Biochemist: The target is a bacterial DUF2442 domain-containing protein: MVKITHLEVLEPFQLHLVFDDGVEKIIDGTQFIGEDSFTKPLADPLYFKQVQIYKNGRGIYWSNDYDICPDNLRYYIHAIETRSLQTTQVA

The starting binder is a nanobody, and both chains are numbered sequentially: QVQLVESGGGLVQAGGSLRLSCAASGIIFSKANLAWYRQDPGKQRALVARITTGGYTIYDDSVKGRFTISRDNAKNTVHLQMNSLKPEDTAVYYCNAFDLYSFQAYWGQGTQVTVSS

Where do they meet?

Structural biologist: Mainly along the target's Asp28 to Glu35 stretch and around its Ile77 and His78. The binder's three CDR loops all take part, as does its framework. Every structure and binding outcome here is a computational prediction, not a measurement.

Biochemist: Would proline in place of the binder's Gly54 mature affinity?

Structural biologist: No, it erodes predicted affinity, so the starting design remains the reference, our best so far. In CDR2, the Gly54 backbone hydrogen-bonds to target Glu35. The candidate has no reliable pose; proline, rigid and lacking an amide hydrogen, may be unable to keep that arrangement.

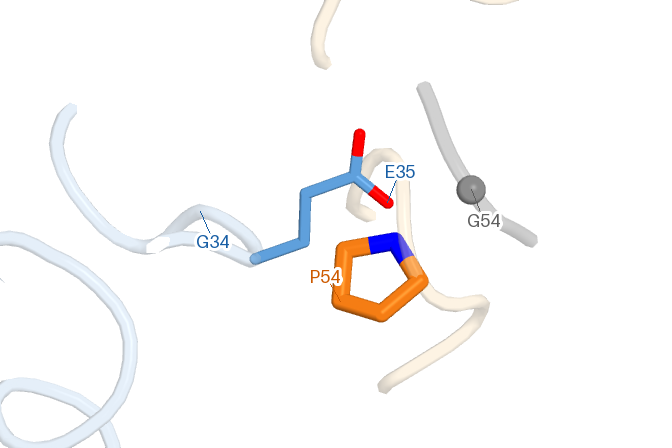
Proline (orange) in place of binder Gly54 (gray), with target Gly34 and Glu35 (blue). In every panel, a dashed line is a polar contact in that particular model; some don't hold up in repeat predictions, and the text doesn't count them.

Biochemist: With phenylalanine in place of Arg50 and tryptophan in place of Phe103, does the nanobody bind more or less avidly?

Structural biologist: Less avidly, the prediction suggests. Arg50 in CDR2 forms a salt bridge with target Asp28, while Phe103 in CDR3 rests against target Phe32, Asn72 and Ile77. The candidate cannot be placed confidently, and either lost charge or added bulk could be responsible.

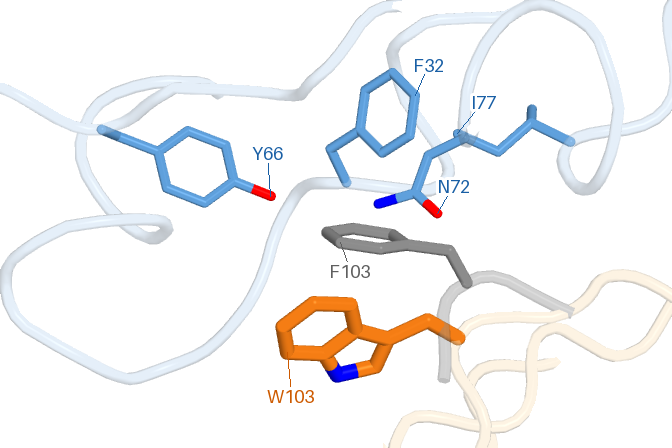
Tryptophan in place of Phe103, overlaid on the reference pose, with target Phe32, Tyr66, Asn72 and Ile77.

Biochemist: Judge the binder with threonine in place of Asn33 and asparagine in place of Thr53: does binding drop?

Structural biologist: Yes, predicted binding drops. Asn33 in CDR1 hydrogen-bonds to the backbone of target Gln31 and Ile33, and Thr53 in CDR2 to target Glu35. The new contacts are uncertain, and this candidate cannot separate the two replacements.

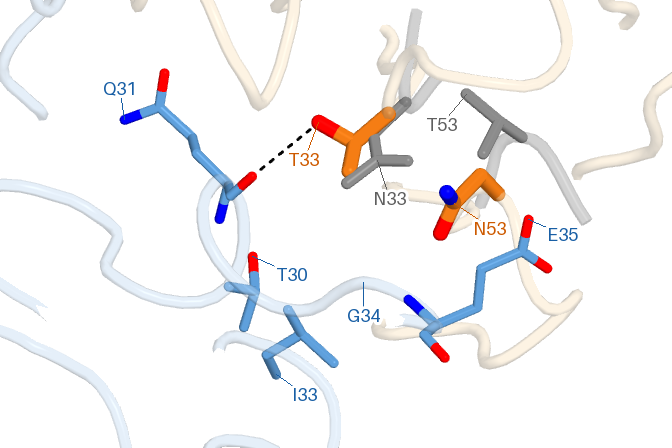
Threonine in place of Asn33 and asparagine in place of Thr53, with target Gln31, Ile33 and Glu35.

Biochemist: Is tyrosine in place of the binder's Asn33 tolerated without loss of affinity?

Structural biologist: No, modelled affinity is lost, and no dependable pose emerges. A large aromatic ring probably cannot fit where the compact amide reaches the target's backbone.

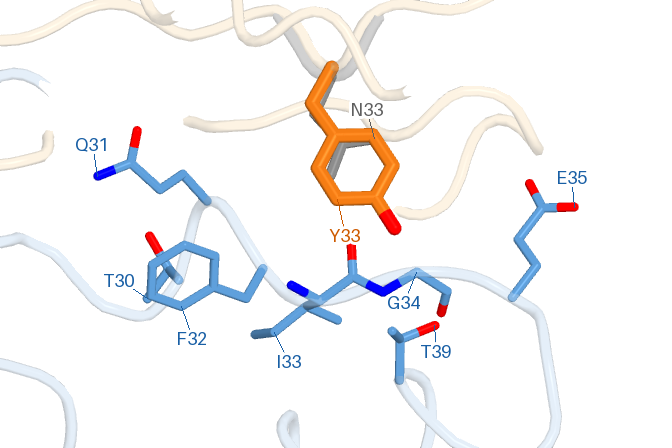
Tyrosine in place of Asn33, overlaid on the reference pose, with target Thr30 through Glu35.

Biochemist: Is asparagine in place of Tyr56 bad news for the binder?

Structural biologist: Yes, it is bad news for predicted binding. This CDR2 tyrosine lies against target Ala43. The candidate's placement is unclear, but a smaller, polar side chain would plausibly cover that methyl group less well.

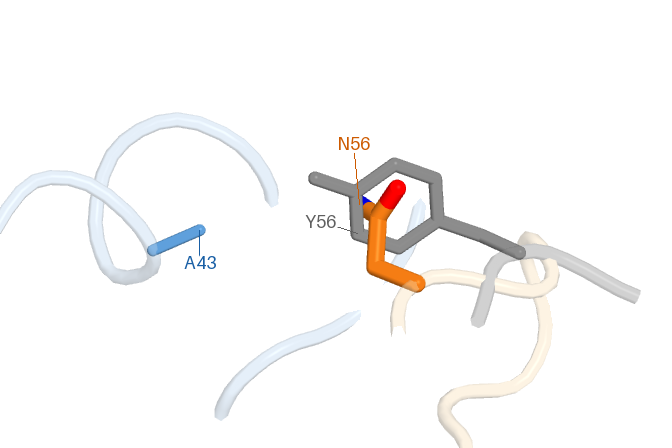
Asparagine in place of Tyr56, with target Ala43.

Biochemist: Would glutamate in place of the binder's Phe98 count as affinity maturation?

Structural biologist: No, computed affinity declines. Phe98 in CDR3 nestles against target Gln31, Phe32 and Ile77. Glutamate yields no convincing pose, perhaps because burying a charge on this largely nonpolar patch is costly.

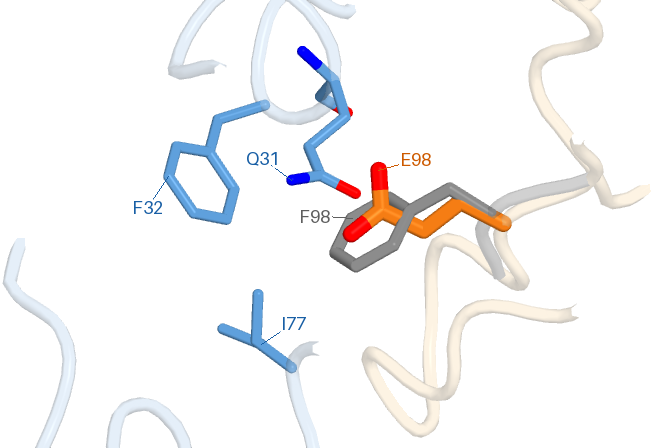
Glutamate in place of Phe98, overlaid on the reference pose, with target Gln31, Phe32 and Ile77.

Biochemist: With proline in place of Leu100 and arginine in place of Tyr101, does the nanobody bind more or less avidly?

Structural biologist: Far more avidly, by prediction, and this candidate becomes the reference. In CDR3, Leu100 touches target Phe32, and Tyr101 has no stable partner. Pro100 keeps that contact, adds target Thr39 and hydrogen-bonds through its backbone to target Tyr66. Arg101 lies along target Asp36, Phe38 and Thr39, forming a salt bridge with the aspartate.

Elsewhere, binder Phe103 gains target Tyr66 and the backbone of binder Arg45 bonds to target His78, while binder Tyr37 loses its hydrogen bond to target Asp28. Proline may steady the loop while arginine supplies a complementary charge, but neither can take sole credit.

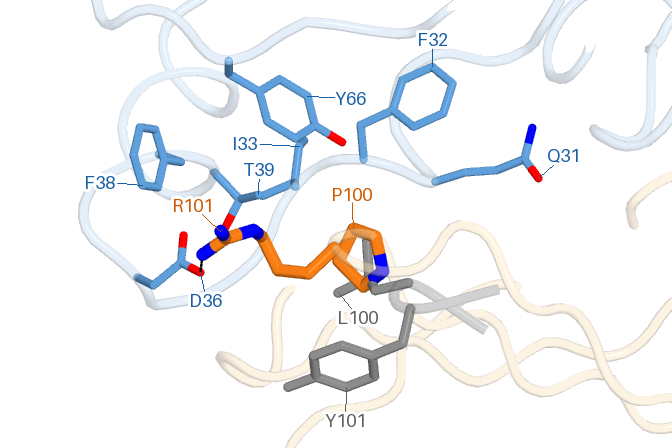
Proline in place of Leu100 and arginine in place of Tyr101, with target Phe32, Asp36, Phe38, Thr39 and Tyr66.

Biochemist: Judge asparagine in place of the binder's Arg50: does binding fall?

Structural biologist: Yes, predicted binding falls sharply. Besides pairing with target Asp28, arginine hydrogen-bonds to target Thr30 and leans on it and Gln31. The candidate's pose is unresolved; asparagine is neutral and probably too short to do those jobs.

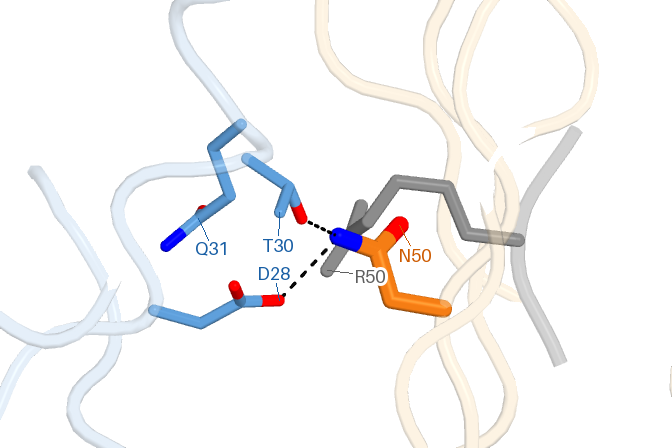
Asparagine in place of Arg50, with target Asp28, Thr30 and Gln31.

Biochemist: Does the binder tolerate glutamate in place of Pro100?

Structural biologist: No, much of the predicted affinity is lost, with no trustworthy pose. Proline's ring fits against target Phe32 and Thr39. Glutamate may loosen the loop while bringing charge to a spot that suits hydrocarbon.

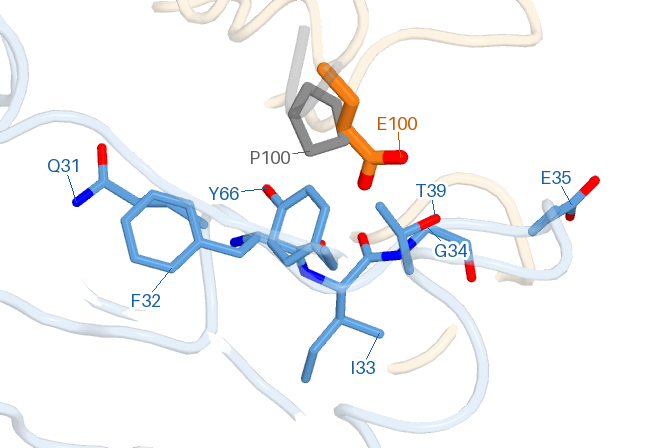
Glutamate in place of Pro100, overlaid on the reference pose, with target Phe32, Thr39 and Tyr66.

Biochemist: Is valine in place of Phe98 bad news for the binder?

Structural biologist: Yes, very bad news for modelled binding. The pose is uncertain, but valine probably cannot span target Gln31, Phe32 and Ile77 as the ring does. Since both glutamate and valine lose, size and shape seem to matter alongside hydrophobicity.

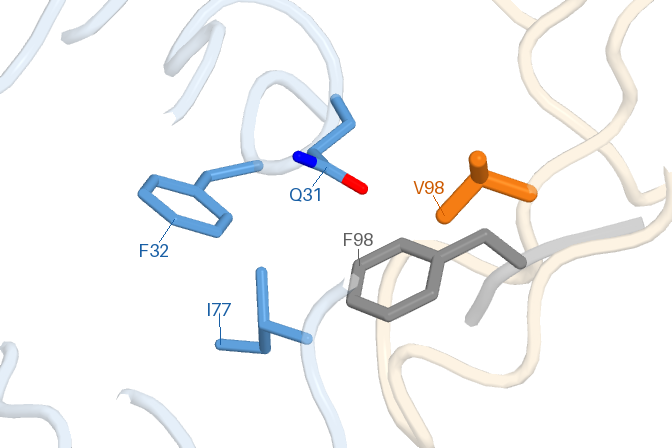
Valine in place of Phe98, with target Gln31, Phe32 and Ile77.

Biochemist: Would tyrosine in place of Arg101, with alanine in place of Phe103, mature the binder's affinity?

Structural biologist: No, expected affinity erodes severely, and the candidate finds no clear placement. Tyrosine cannot form the salt bridge to target Asp36, and alanine lacks the ring that meets target Phe32, Tyr66, Ile68 and Asn72. Either loss could dominate.

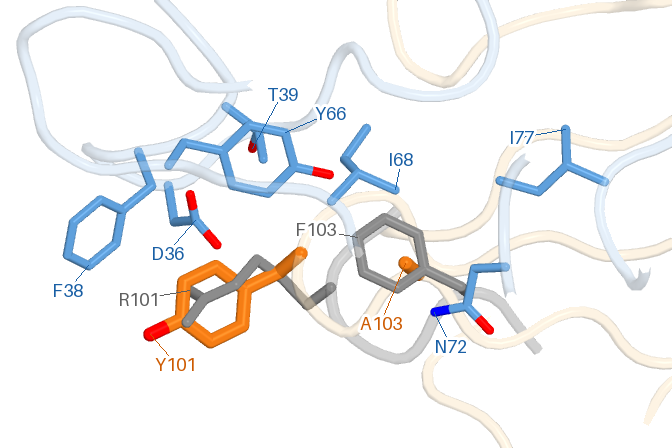
Tyrosine in place of Arg101 and alanine in place of Phe103, with target Asp36, Phe38, Tyr66, Ile68 and Asn72.

Biochemist: With serine in place of Asn33, does the nanobody bind more or less avidly?

Structural biologist: Much less avidly in the model. Asparagine's hydrogen bonds to the backbone of target Gln31 and Ile33 give way to glancing contact with target Thr30 and Gln31. Serine is polar too, but apparently lacks the amide's reach and geometry.

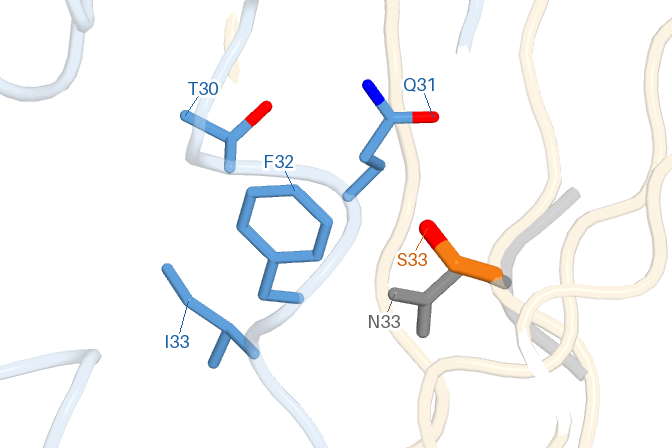
Serine in place of Asn33, with target Thr30 through Ile33.

Biochemist: Judge isoleucine in place of the binder's Thr52: does binding drop?

Structural biologist: Yes, computed binding drops steeply. This CDR2 threonine only grazes target Thr30 and Ile33, whereas isoleucine settles against Ile33. That looks favorable, so the contacts do not explain the result.

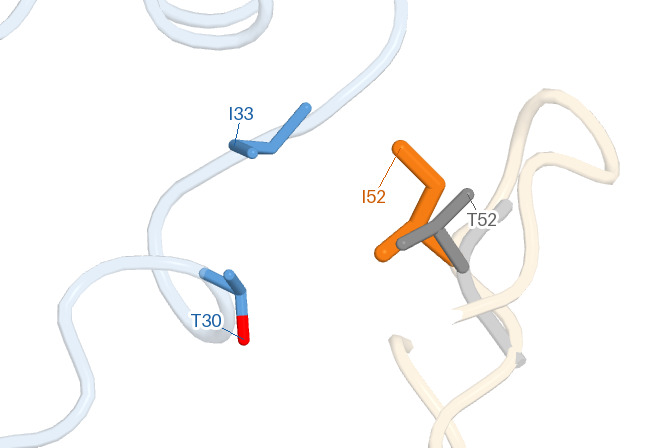
Isoleucine in place of Thr52, with target Thr30 and Ile33.

Biochemist: Is isoleucine in place of the binder's Pro100 tolerated?

Structural biologist: No, the predicted loss of affinity is large, and the new contacts cannot be assigned. Both charged and hydrophobic replacements fare badly here, suggesting that proline's constrained shape positions the backbone for its hydrogen bond to target Tyr66.

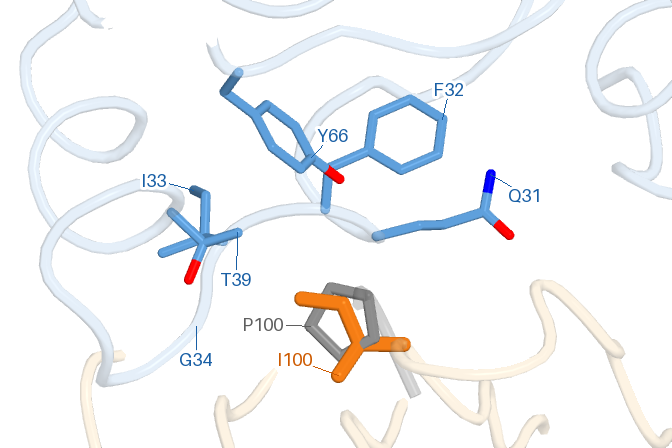
Isoleucine in place of Pro100, with target Phe32, Thr39 and Tyr66.

Biochemist: Is arginine in place of Phe103 bad news for the binder?

Structural biologist: Yes, predicted binding is far weaker. On the target, arginine keeps Tyr66 and gains a salt bridge to Asp67 and a hydrogen bond to its backbone, but gives up Phe32, Ile68 and Asn72.

Other contacts shift too. Binder Gln44 and Leu47 pick up target Thr82 and Asp28 respectively, binder Arg45 trades its hydrogen bond to target His78 for packing, and binder Arg101 leaves target Phe38. The new bonds apparently cannot repay the lost aromatic fit.

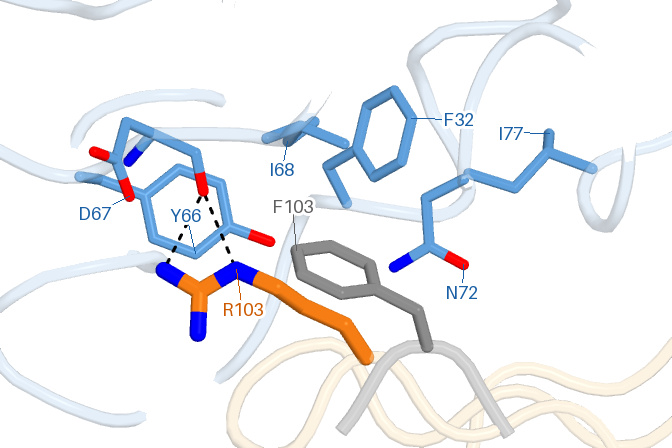
Arginine in place of Phe103, with target Phe32, Tyr66, Asp67, Ile68 and Asn72.

Biochemist: Would valine in place of Asn33, with histidine in place of Gly54, mature the binder's affinity?

Structural biologist: No, modelled affinity falls greatly, leaving no credible pose. Valine's side chain cannot hydrogen-bond to the target's backbone, and histidine may crowd the loop beside target Glu35. Their separate effects are unknown.

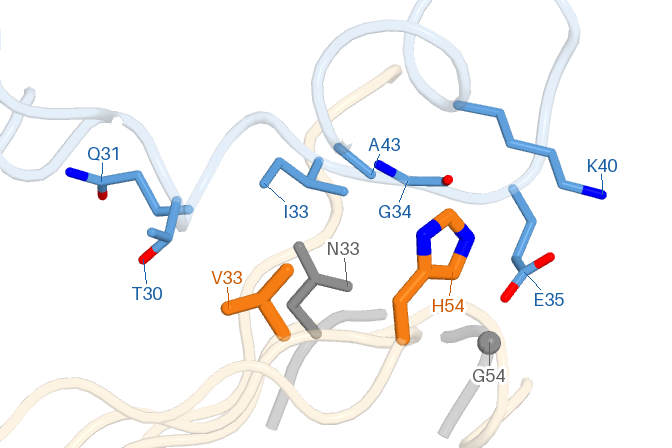
Valine in place of Asn33 and histidine in place of Gly54, with target Gln31, Ile33, Glu35 and Lys40.

Biochemist: With lysine in place of Arg101, does the nanobody bind more or less avidly?

Structural biologist: Far less avidly, as predicted here, and its position is poorly defined. Lysine keeps the charge, so arginine's flat guanidinium group may be what allows pairing with target Asp36 while lying against Phe38 and Thr39.

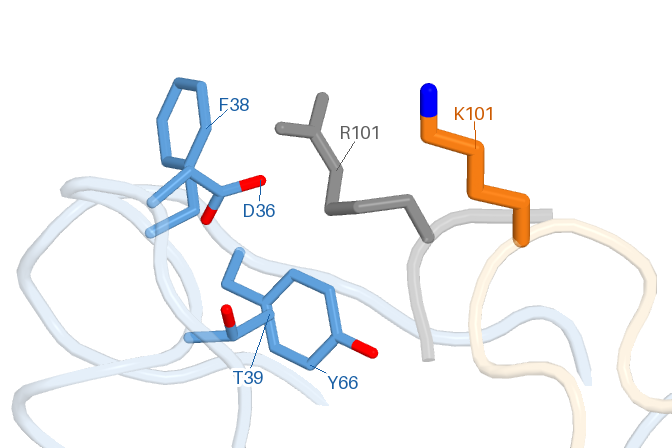
Lysine in place of Arg101, with target Asp36, Phe38, Thr39 and Tyr66.

Biochemist: Judge glycine in place of the binder's Ala105: does binding drop?

Structural biologist: No, predicted binding climbs, and the replacement joins the reference. Neither residue at this CDR3 position touches the target consistently, so contacts offer no explanation. Glycine might let the loop adopt its bound shape more easily.

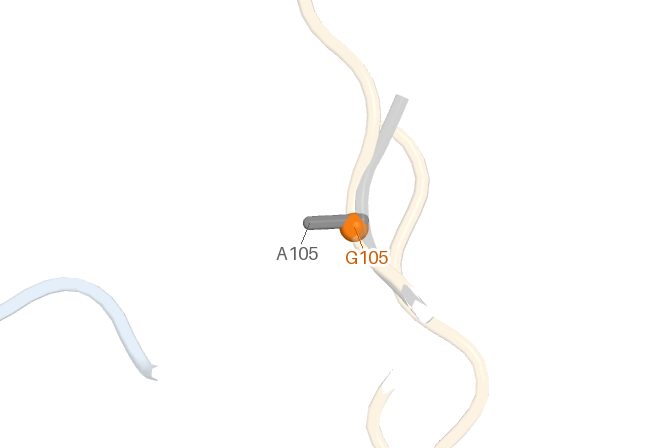
Glycine in place of Ala105, with no target residue near enough to draw.

Biochemist: Is asparagine in place of the binder's Thr53 tolerated on its own?

Structural biologist: Yes, and predicted affinity even improves, making this the reference. Asparagine keeps threonine's hydrogen bond to the backbone of target Glu35 and adds contact with target Gly34, which may explain the gain. Binder Arg101 loses its packing against target Asp36 but retains the salt bridge. This hints that threonine in place of Asn33 hurts the earlier paired candidate, though the references differ.

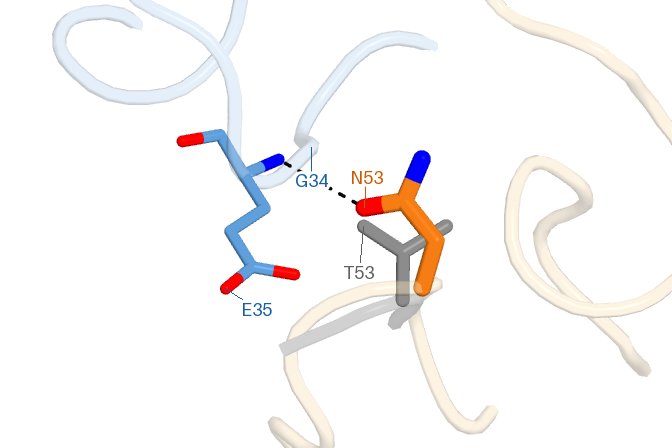
Asparagine in place of Thr53, with target Gly34 and Glu35.

Biochemist: Which design is best overall?

Structural biologist: The one with asparagine in place of Thr53, proline in place of Leu100, arginine in place of Tyr101 and glycine in place of Ala105. Its interface is confidently modelled, and its predicted binding is far better than the starting design's: QVQLVESGGGLVQAGGSLRLSCAASGIIFSKANLAWYRQDPGKQRALVARITNGGYTIYDDSVKGRFTISRDNAKNTVHLQMNSLKPEDTAVYYCNAFDPRSFQGYWGQGTQVTVSS

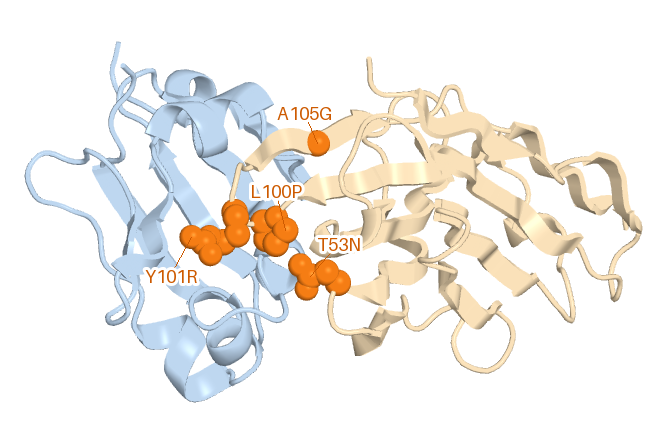
The final complex, with the target pale blue, the binder pale orange and the replaced side chains as orange spheres.

Biochemist: What does this target want from a binder?

Structural biologist: The predictions favor phenylalanines at binder positions 98 and 103, covering the nonpolar surface around target Phe32 and Ile77, with a rigid proline at 100 beside them. They favor arginines at 50 and 101 to pair with target Asp28 and Asp36, and asparagines at 33 and 53 to meet the target's backbone. Glycine is preferred at 105, and the binder's Thr52, Gly54 and Tyr56 are best retained on this evidence.

They disfavor charging or shrinking the binder's central aromatic residues, disturbing its Asn33 or Pro100, and assuming that similar side chains are interchangeable: even lysine in place of Arg101 costs much of the predicted affinity.